Engineer: The target is a polymerase nucleotidyl transferase domain-containing protein from Bacteroidales.

Target sequence: MKRPQIVEQIRKALAQVAPDAQAILYGSEARGEARPDSDIDLLILVDGNKLTVNEEDRIITPLYDIEIETGVQINARVLLKKIWENRPFQTPFIFNVMKEGIVL

Starting minibinder: DKEEIKEEFRELLEREKRRAERKLDRYEEAGKLNNNLDRIVLKQLKTLGEILIDMLYYVKYYNGDPEVIWDLMEIYIDFVEEMLEFVLKRLR

Backbone model:
Amino acid sequence: MKRPQIVEQIRKALAQVAPDAQAILYGSEARGEARPDSDIDLLILVDGNKLTVNEEDRIITPLYDIEIETGVQINARVLLKKIWENRPFQTPFIFNVMKEGIVL
Amino acid sequence: DKEEIKEEFRELLEREKRRAERKLDRYEEAGKLNNNLDRIVLKQLKTLGEILIDMLYYVKYYNGDPEVIWDLMEIYIDFVEEMLEFVLKRLR
């Protein structure tokens, strides 16, 4: 990680709003190749059978505040964990997350 | 089946659009927008929903099709929905 302080802010924010969620860092930050202006890519896995827009917004909203404070974009996406666990490992996005992802 | 999967593609797209709109609104509110065509439409709606979450699990585990992956990502989903409606009409 090149920016562990920002990653720690993300971890703390998610622990507040979604303590049971599993956050996976991927992309250049996870690979140790991030530049100062690189995005931070984040996959957030939640338990349950349904993910509403309101629940997604509640989880992602504090991350916007971190983006504004730090000047670093955070690309966060929320998925149901059960959907993630049934994935083939052959498509590019899934492959990258599985190969390089860091559970926060 | 096929129609249900197409709706999942649409939902993924709408969620990407919603996230982009909220981010742009928050950045505008904070005076933090960089106008390089608003970071080239937030990196083309975060690479179009990480290509609609890998073509919704390559149409649910390799069987392909839903209407040939929404008519081959219909002209890169209408040119990233017309550059997210020309960056939300220059931010409302």

Analyst: All structures and binding outcomes here are computed predictions, not measurements.

Engineer: In the first trial, is mutating binder tyrosine 57 to methionine predicted to give a stronger or weaker binder?

Analyst: Neither; predicted binding is about on par, so the start remains the running best. On the second helix, methionine reaches target Pro92, whereas tyrosine has no steady partner. Lost contacts elsewhere, with target Thr61, Gln73 and Thr91, may offset that gain.

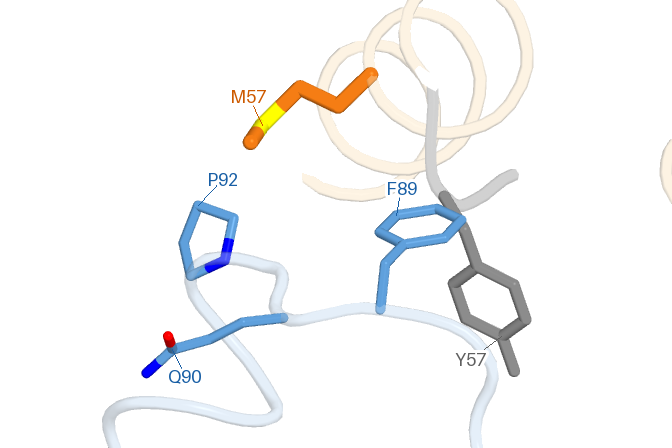
Tyrosine 57 to methionine near target Phe89 and Pro92, with the old side chain gray, the new orange and target residues blue. Here and below, any dashes link polar atoms that lie close in one sampled model; the discussion ignores those that don't recur across predictions.

Engineer: How does modelled binding shift, if at all, with arginine 15 to asparagine and tyrosine 61 to glycine?

Analyst: The prediction shifts downward. The variant cannot be placed reliably, so its contacts are unknown. It may miss Arg15, which on the first helix forms a salt bridge with target Glu56, or Tyr61, which on the second rests against target Pro88.

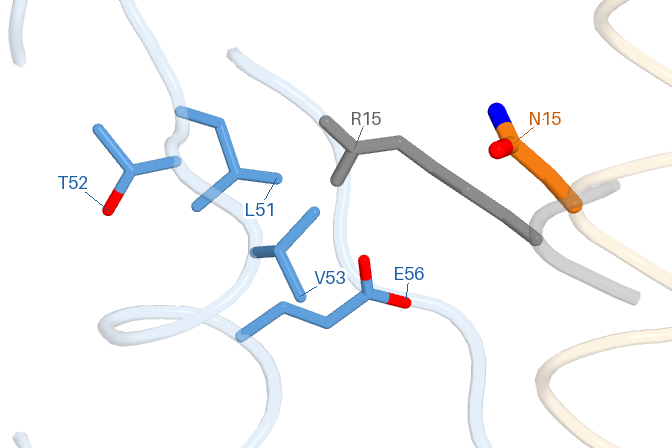
Arginine 15 to asparagine near target Leu51, Val53 and Glu56.

Engineer: Do lysine 43 to glycine and tyrosine 57 to tryptophan leave computed affinity intact?

Analyst: Predicted affinity actually increases, making this the running best. Gly43 gives up a salt bridge to target Asp39, which binder Lys46 takes over. Trp57 lies against target Thr91 and Pro92. Its broad ring plausibly helps, though the trial doesn't separate these second-helix mutations.

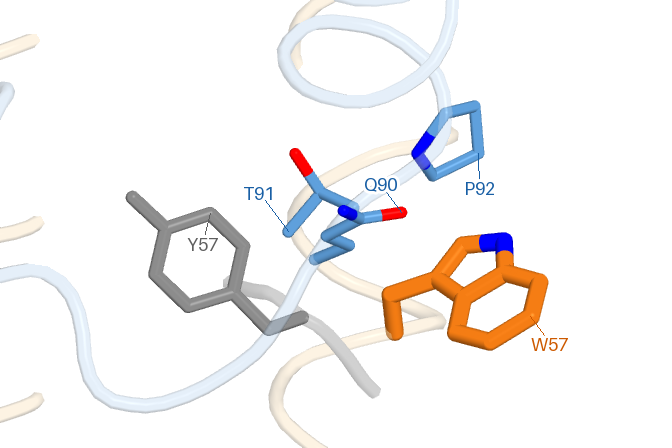
Tyrosine 57 to tryptophan near target Thr91 and Pro92.

Engineer: Going by predicted affinity, is it worth synthesizing arginine 19 to tyrosine, arginine 26 to proline, lysine 32 to glutamate and tyrosine 58 to isoleucine together?

Analyst: No, it is predicted to bind worse. Binder positions 19 and 26 lose salt bridges to target Glu56 and Asp65, and Glu32 only grazes target Ile68, while Ile58 still meets target Phe89. Proline may also distort the first helix.

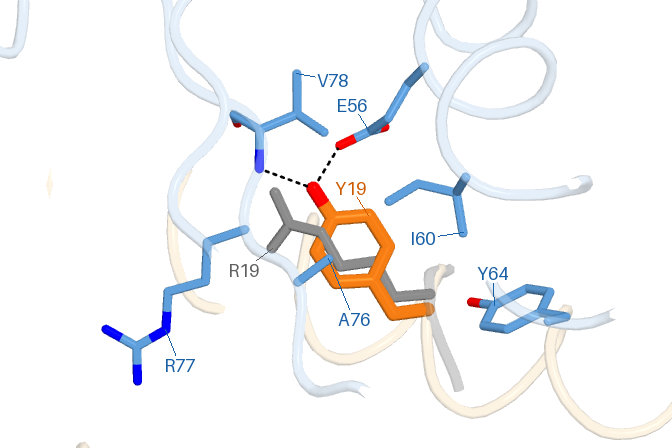
Arginine 19 to tyrosine near target Glu56, Ile60 and Tyr64.

Engineer: Claim: with glutamate 16 to glutamine and lysine 23 to arginine, predicted binding about equals the running best's. True or false?

Analyst: True, as modelled, and neither mutation is kept. On the first helix, Arg23 preserves lysine's packing against target Tyr64 and salt bridge to Glu67, adding a hydrogen bond to the target's Ile74 backbone. Binder position 16 makes little contact either way.

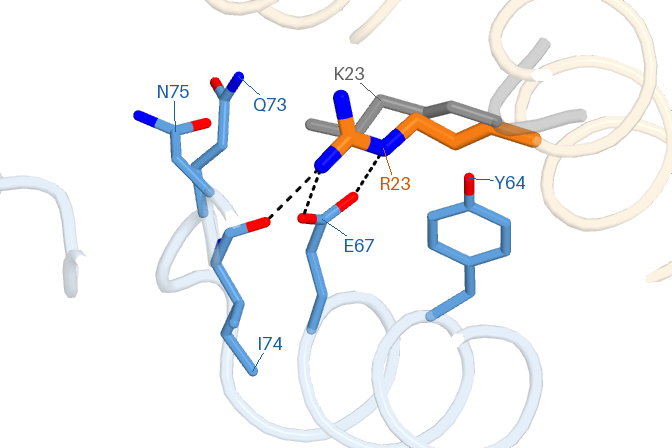
Lysine 23 to arginine near target Tyr64, Glu67 and Ile74.

Engineer: Is the binder expected to be stronger or weaker with tyrosine 27 to lysine and isoleucine 53 to valine?

Analyst: Weaker, by prediction. Binder Tyr27 covers target Glu67 and Ile68 and hydrogen-bonds to the glutamate, while lysine hardly reaches either. Binder Val53 keeps the contact with target Pro92, so the missing ring is the likelier cause.

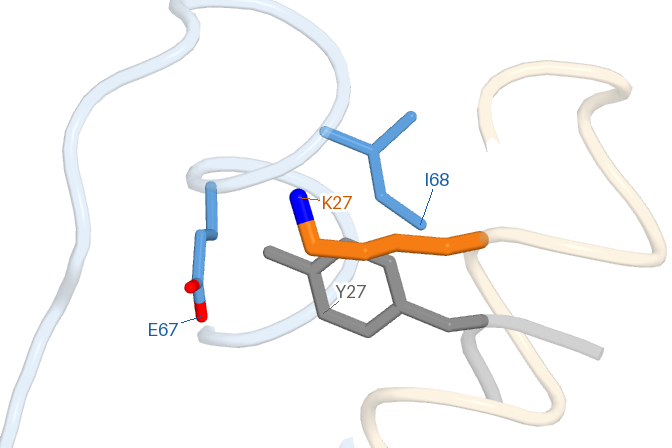
Tyrosine 27 to lysine near target Glu67 and Ile68.

Engineer: How does computed binding shift with arginine 18 to leucine, lysine 46 to methionine and aspartate 54 to lysine?

Analyst: Downward, in the prediction. Leu18 still touches target Val53, but Met46 loses salt bridges to target Asp39 and Asp41. Lys54 trades a hydrogen bond with target Thr91 for a place near target Arg77, where like charges probably repel.

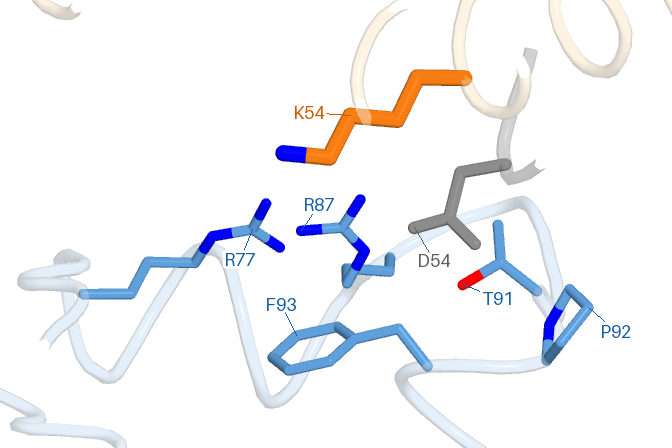
Aspartate 54 to lysine near target Arg77, Thr91 and Phe93.

Engineer: Does lysine 23 to tyrosine leave modelled affinity intact?

Analyst: No, predicted affinity drops. Tyrosine packs against target Tyr64 and Glu67, but a hydrogen bond replaces the salt bridge to that glutamate. Since arginine is tolerated here, positive charge seems to matter more than added packing.

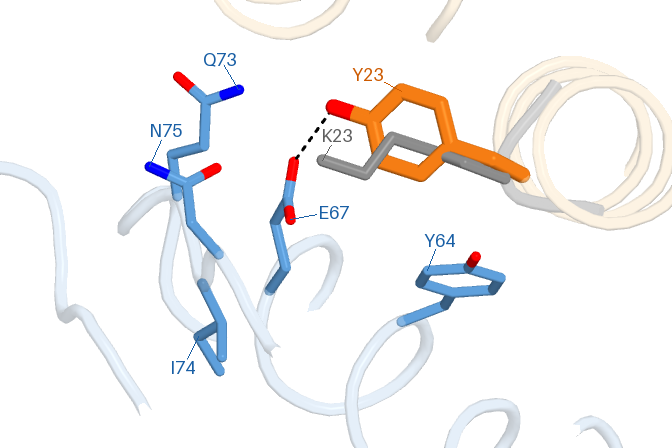
Lysine 23 to tyrosine near target Tyr64 and Glu67.

Engineer: Is a variant with arginine 15 to tryptophan, arginine 22 to lysine and arginine 26 to tyrosine worth synthesizing?

Analyst: Likely yes; it is predicted to bind tighter and becomes the running best. Trp15 spreads over target Leu51, Thr52, Val53 and Glu56, and binder Tyr26 over target Thr61, Tyr64, Asp65 and Ile68. Hydrogen bonds replace their salt bridges to target Glu56 and Asp65, while Lys22 keeps the bridge to target Asp57. Wider aromatic coverage may explain the gain, though no mutation is tested alone.

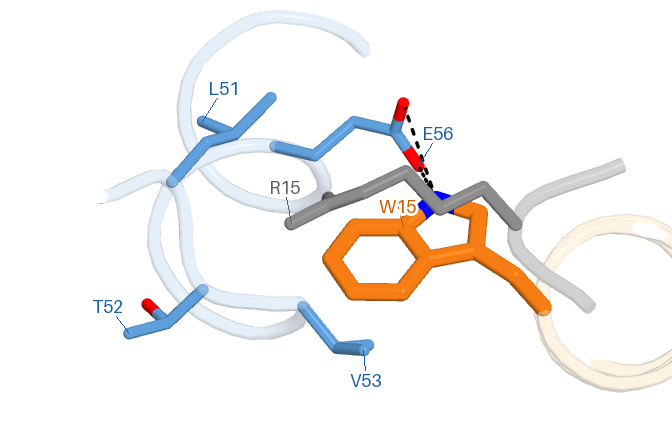
Arginine 15 to tryptophan near target Leu51, Thr52, Val53 and Glu56.

Engineer: Claim: arginine 19 to leucine leaves computed binding about equal. True or false?

Analyst: False; predicted binding improves, and the mutation carries forward. In the running best, Arg19 hydrogen-bonds to the target's Ala76 backbone. Leucine instead nestles against Val53, Glu56 and Asp57 on the target's helix, suggesting that their nonpolar portions suit a compact hydrophobic partner.

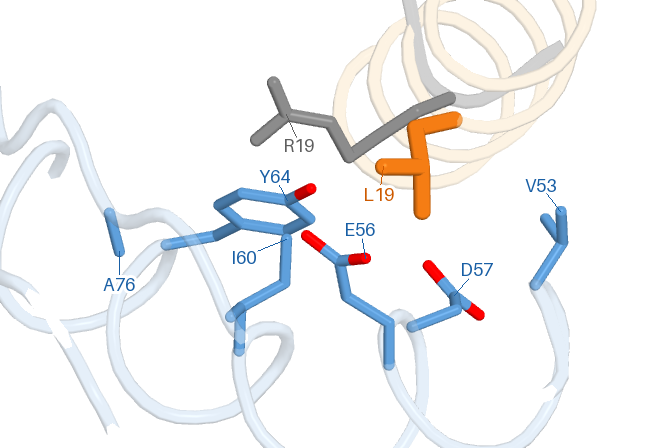
Arginine 19 to leucine near target Val53, Glu56, Asp57 and Ala76.

Engineer: Is modelled binding stronger or weaker with arginine 18 to tyrosine, lysine 22 to glutamate, lysine 23 to leucine and glutamate 50 to aspartate?

Analyst: It is predicted to be far weaker, with no dependable pose to show why. One possibility is charge: Glu22 would face target Asp57, and Leu23 cannot keep the salt bridge to target Glu67.

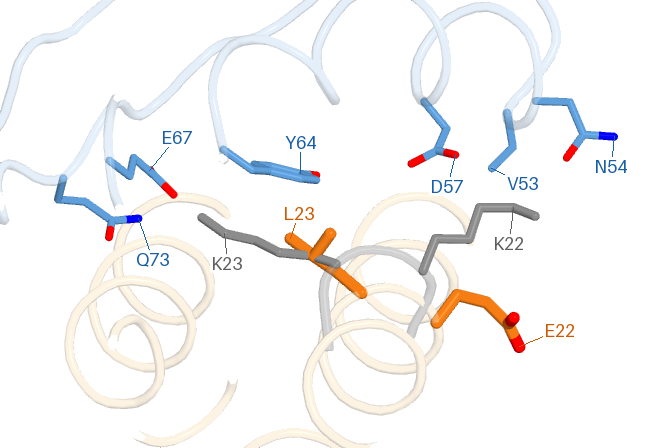
Lysine 23 to leucine and lysine 22 to glutamate, overlaid on the earlier pose near target Asp57, Tyr64 and Glu67.

Engineer: How does expected binding shift with glutamate 16 to arginine, alanine 30 to lysine, asparagine 34 to arginine and arginine 39 to lysine?

Analyst: Upward, by prediction, and all four join the running best. At previously unengaged positions, Arg16 pairs with target Glu56 and Lys30 leans on target Ile68. Lys39 loses a salt bridge to target Glu67 but hydrogen-bonds to the target's Gly71 backbone; binder position 34 still has no steady partner. Added positive charge may suit this acidic surface, but no single mutation can take the credit.

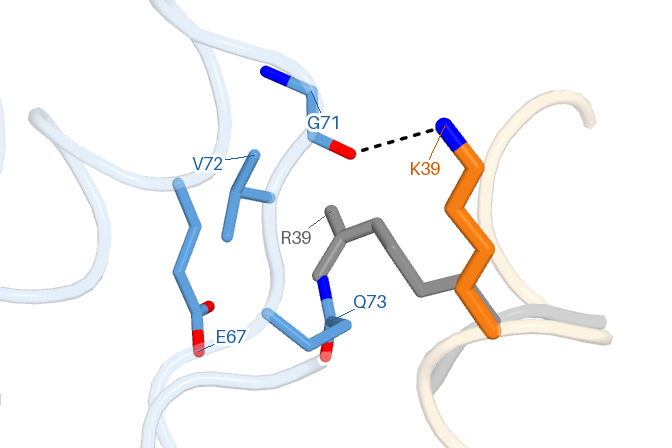
Arginine 39 to lysine near target Glu67, Gly71 and Gln73.

Engineer: Do leucine 19 to aspartate, lysine 22 to arginine and isoleucine 51 to valine leave computed affinity intact?

Analyst: No, predicted affinity falls sharply. The binder shifts, and Trp15 loses its packing on target Leu51, Thr52 and Val53. Arg22 pairs with target Asp57, while Val51 loses only a marginal contact. Asp19 leaves leucine's site for target Tyr64, perhaps repelled by target Glu56 and Asp57.

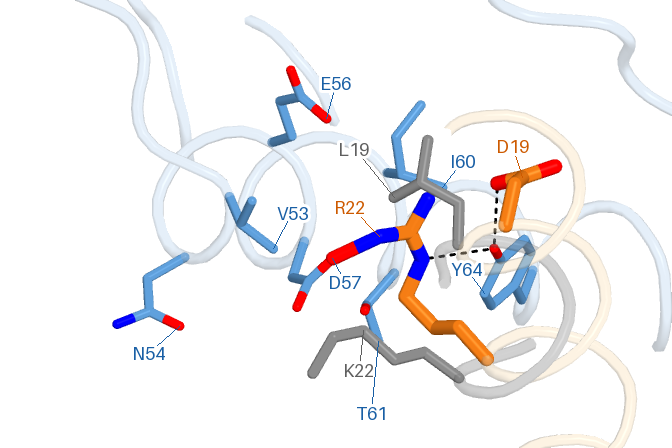
Lysine 22 to arginine and leucine 19 to aspartate near target Glu56, Asp57 and Tyr64.

Engineer: Is it worth synthesizing arginine 16 to lysine, leucine 19 to phenylalanine, lysine 39 to leucine and glutamate 50 to aspartate together?

Analyst: No, it is expected to bind far worse. Lys16 loses the salt bridge to target Glu56, Phe19 misses target Val53, and Leu39 only brushes target Gly71 and Gln73. Asp50 seems too short to keep glutamate's bonds to target Tyr26 and Arg77. Any of these could contribute.

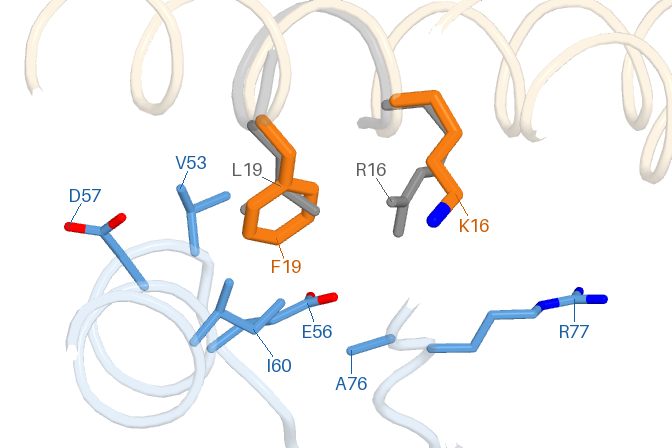
Leucine 19 to phenylalanine and arginine 16 to lysine near target Val53, Glu56 and Arg77.

Engineer: Claim: arginine 18 to lysine, lysine 23 to glycine, lysine 32 to glutamine and aspartate 54 to tyrosine leave predicted binding about equal. True or false?

Analyst: False; modelled binding is worse. Binder positions 18 and 32 keep their packing, so suspicion falls on the others. Gly23 loses bonds to target Glu67 and Gln73, and Tyr54 abandons hydrogen bonds with target Thr91 and Phe93 to rest on target Phe89.

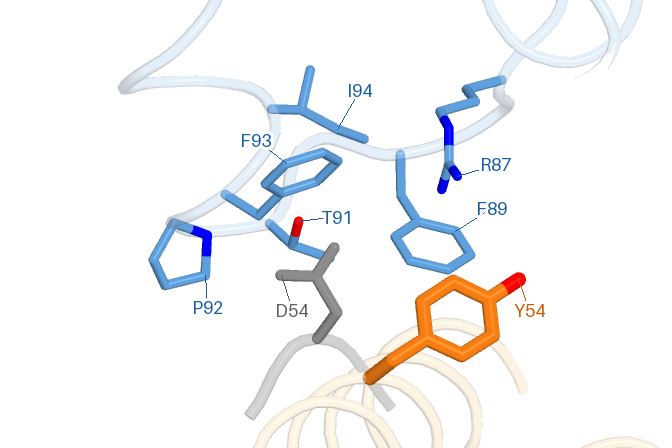
Aspartate 54 to tyrosine near target Phe89, Thr91 and Phe93.

Engineer: Is the binder expected to be stronger or weaker with leucine 19 to isoleucine, lysine 23 to threonine and tyrosine 27 to leucine?

Analyst: Much weaker, in the prediction. Ile19 keeps leucine's partners, but Thr23 and Leu27 both lose their bonds to target Glu67 and Gln73, and Leu27 also loses most of tyrosine's packing. Those losses probably explain the drop.

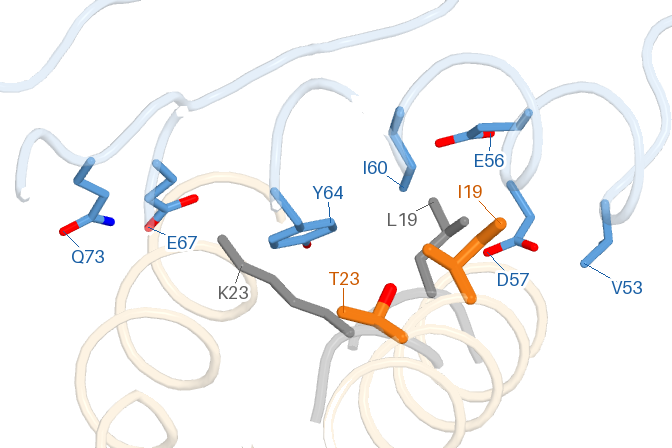
Leucine 19 to isoleucine and lysine 23 to threonine near target Val53, Tyr64 and Glu67.

Engineer: Which design is best overall?

Analyst: The one from trial 12, predicted to bind far better than the start, with a confidently modelled interface. It carries Trp15, Arg16, Leu19, Lys22, Tyr26, Lys30, Arg34, Lys39, Gly43 and Trp57.

Final sequence: DKEEIKEEFRELLEWRKRLAEKKLDYYEEKGKLRNNLDKIVLGQLKTLGEILIDMLWYVKYYNGDPEVIWDLMEIYIDFVEEMLEFVLKRLR

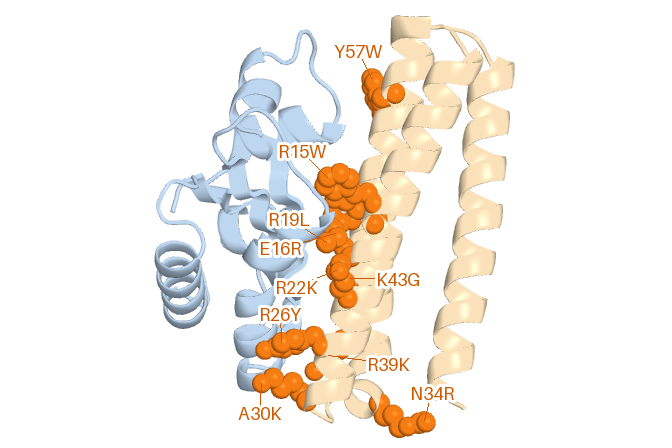
The final complex, target pale blue and binder pale orange, with side chains that differ from the start as orange spheres.

Engineer: What does this target want from a binder?

Analyst: The predictions favor a first helix that meets the target's acidic helix with both packing and positive charge. That means aromatic rings at binder positions 15, 26 and 27, leucine at 19, and basic side chains at 16, 22 and especially 23, opposite target Glu67.

On the second helix, they favor Lys46 beside target Asp41, Glu50 reaching target Tyr26 and Arg77, Asp54 bonding to target Thr91 and Phe93, and Trp57 on target Pro92.

They disfavor removing the charge at binder position 23 or the ring at 27, acids at 19 or 22, proline at 26, shortening Glu50 and replacing Asp54. Most of these preferences are inferred from combined mutations; leucine at 19 and positive charge at 23 have the most direct support.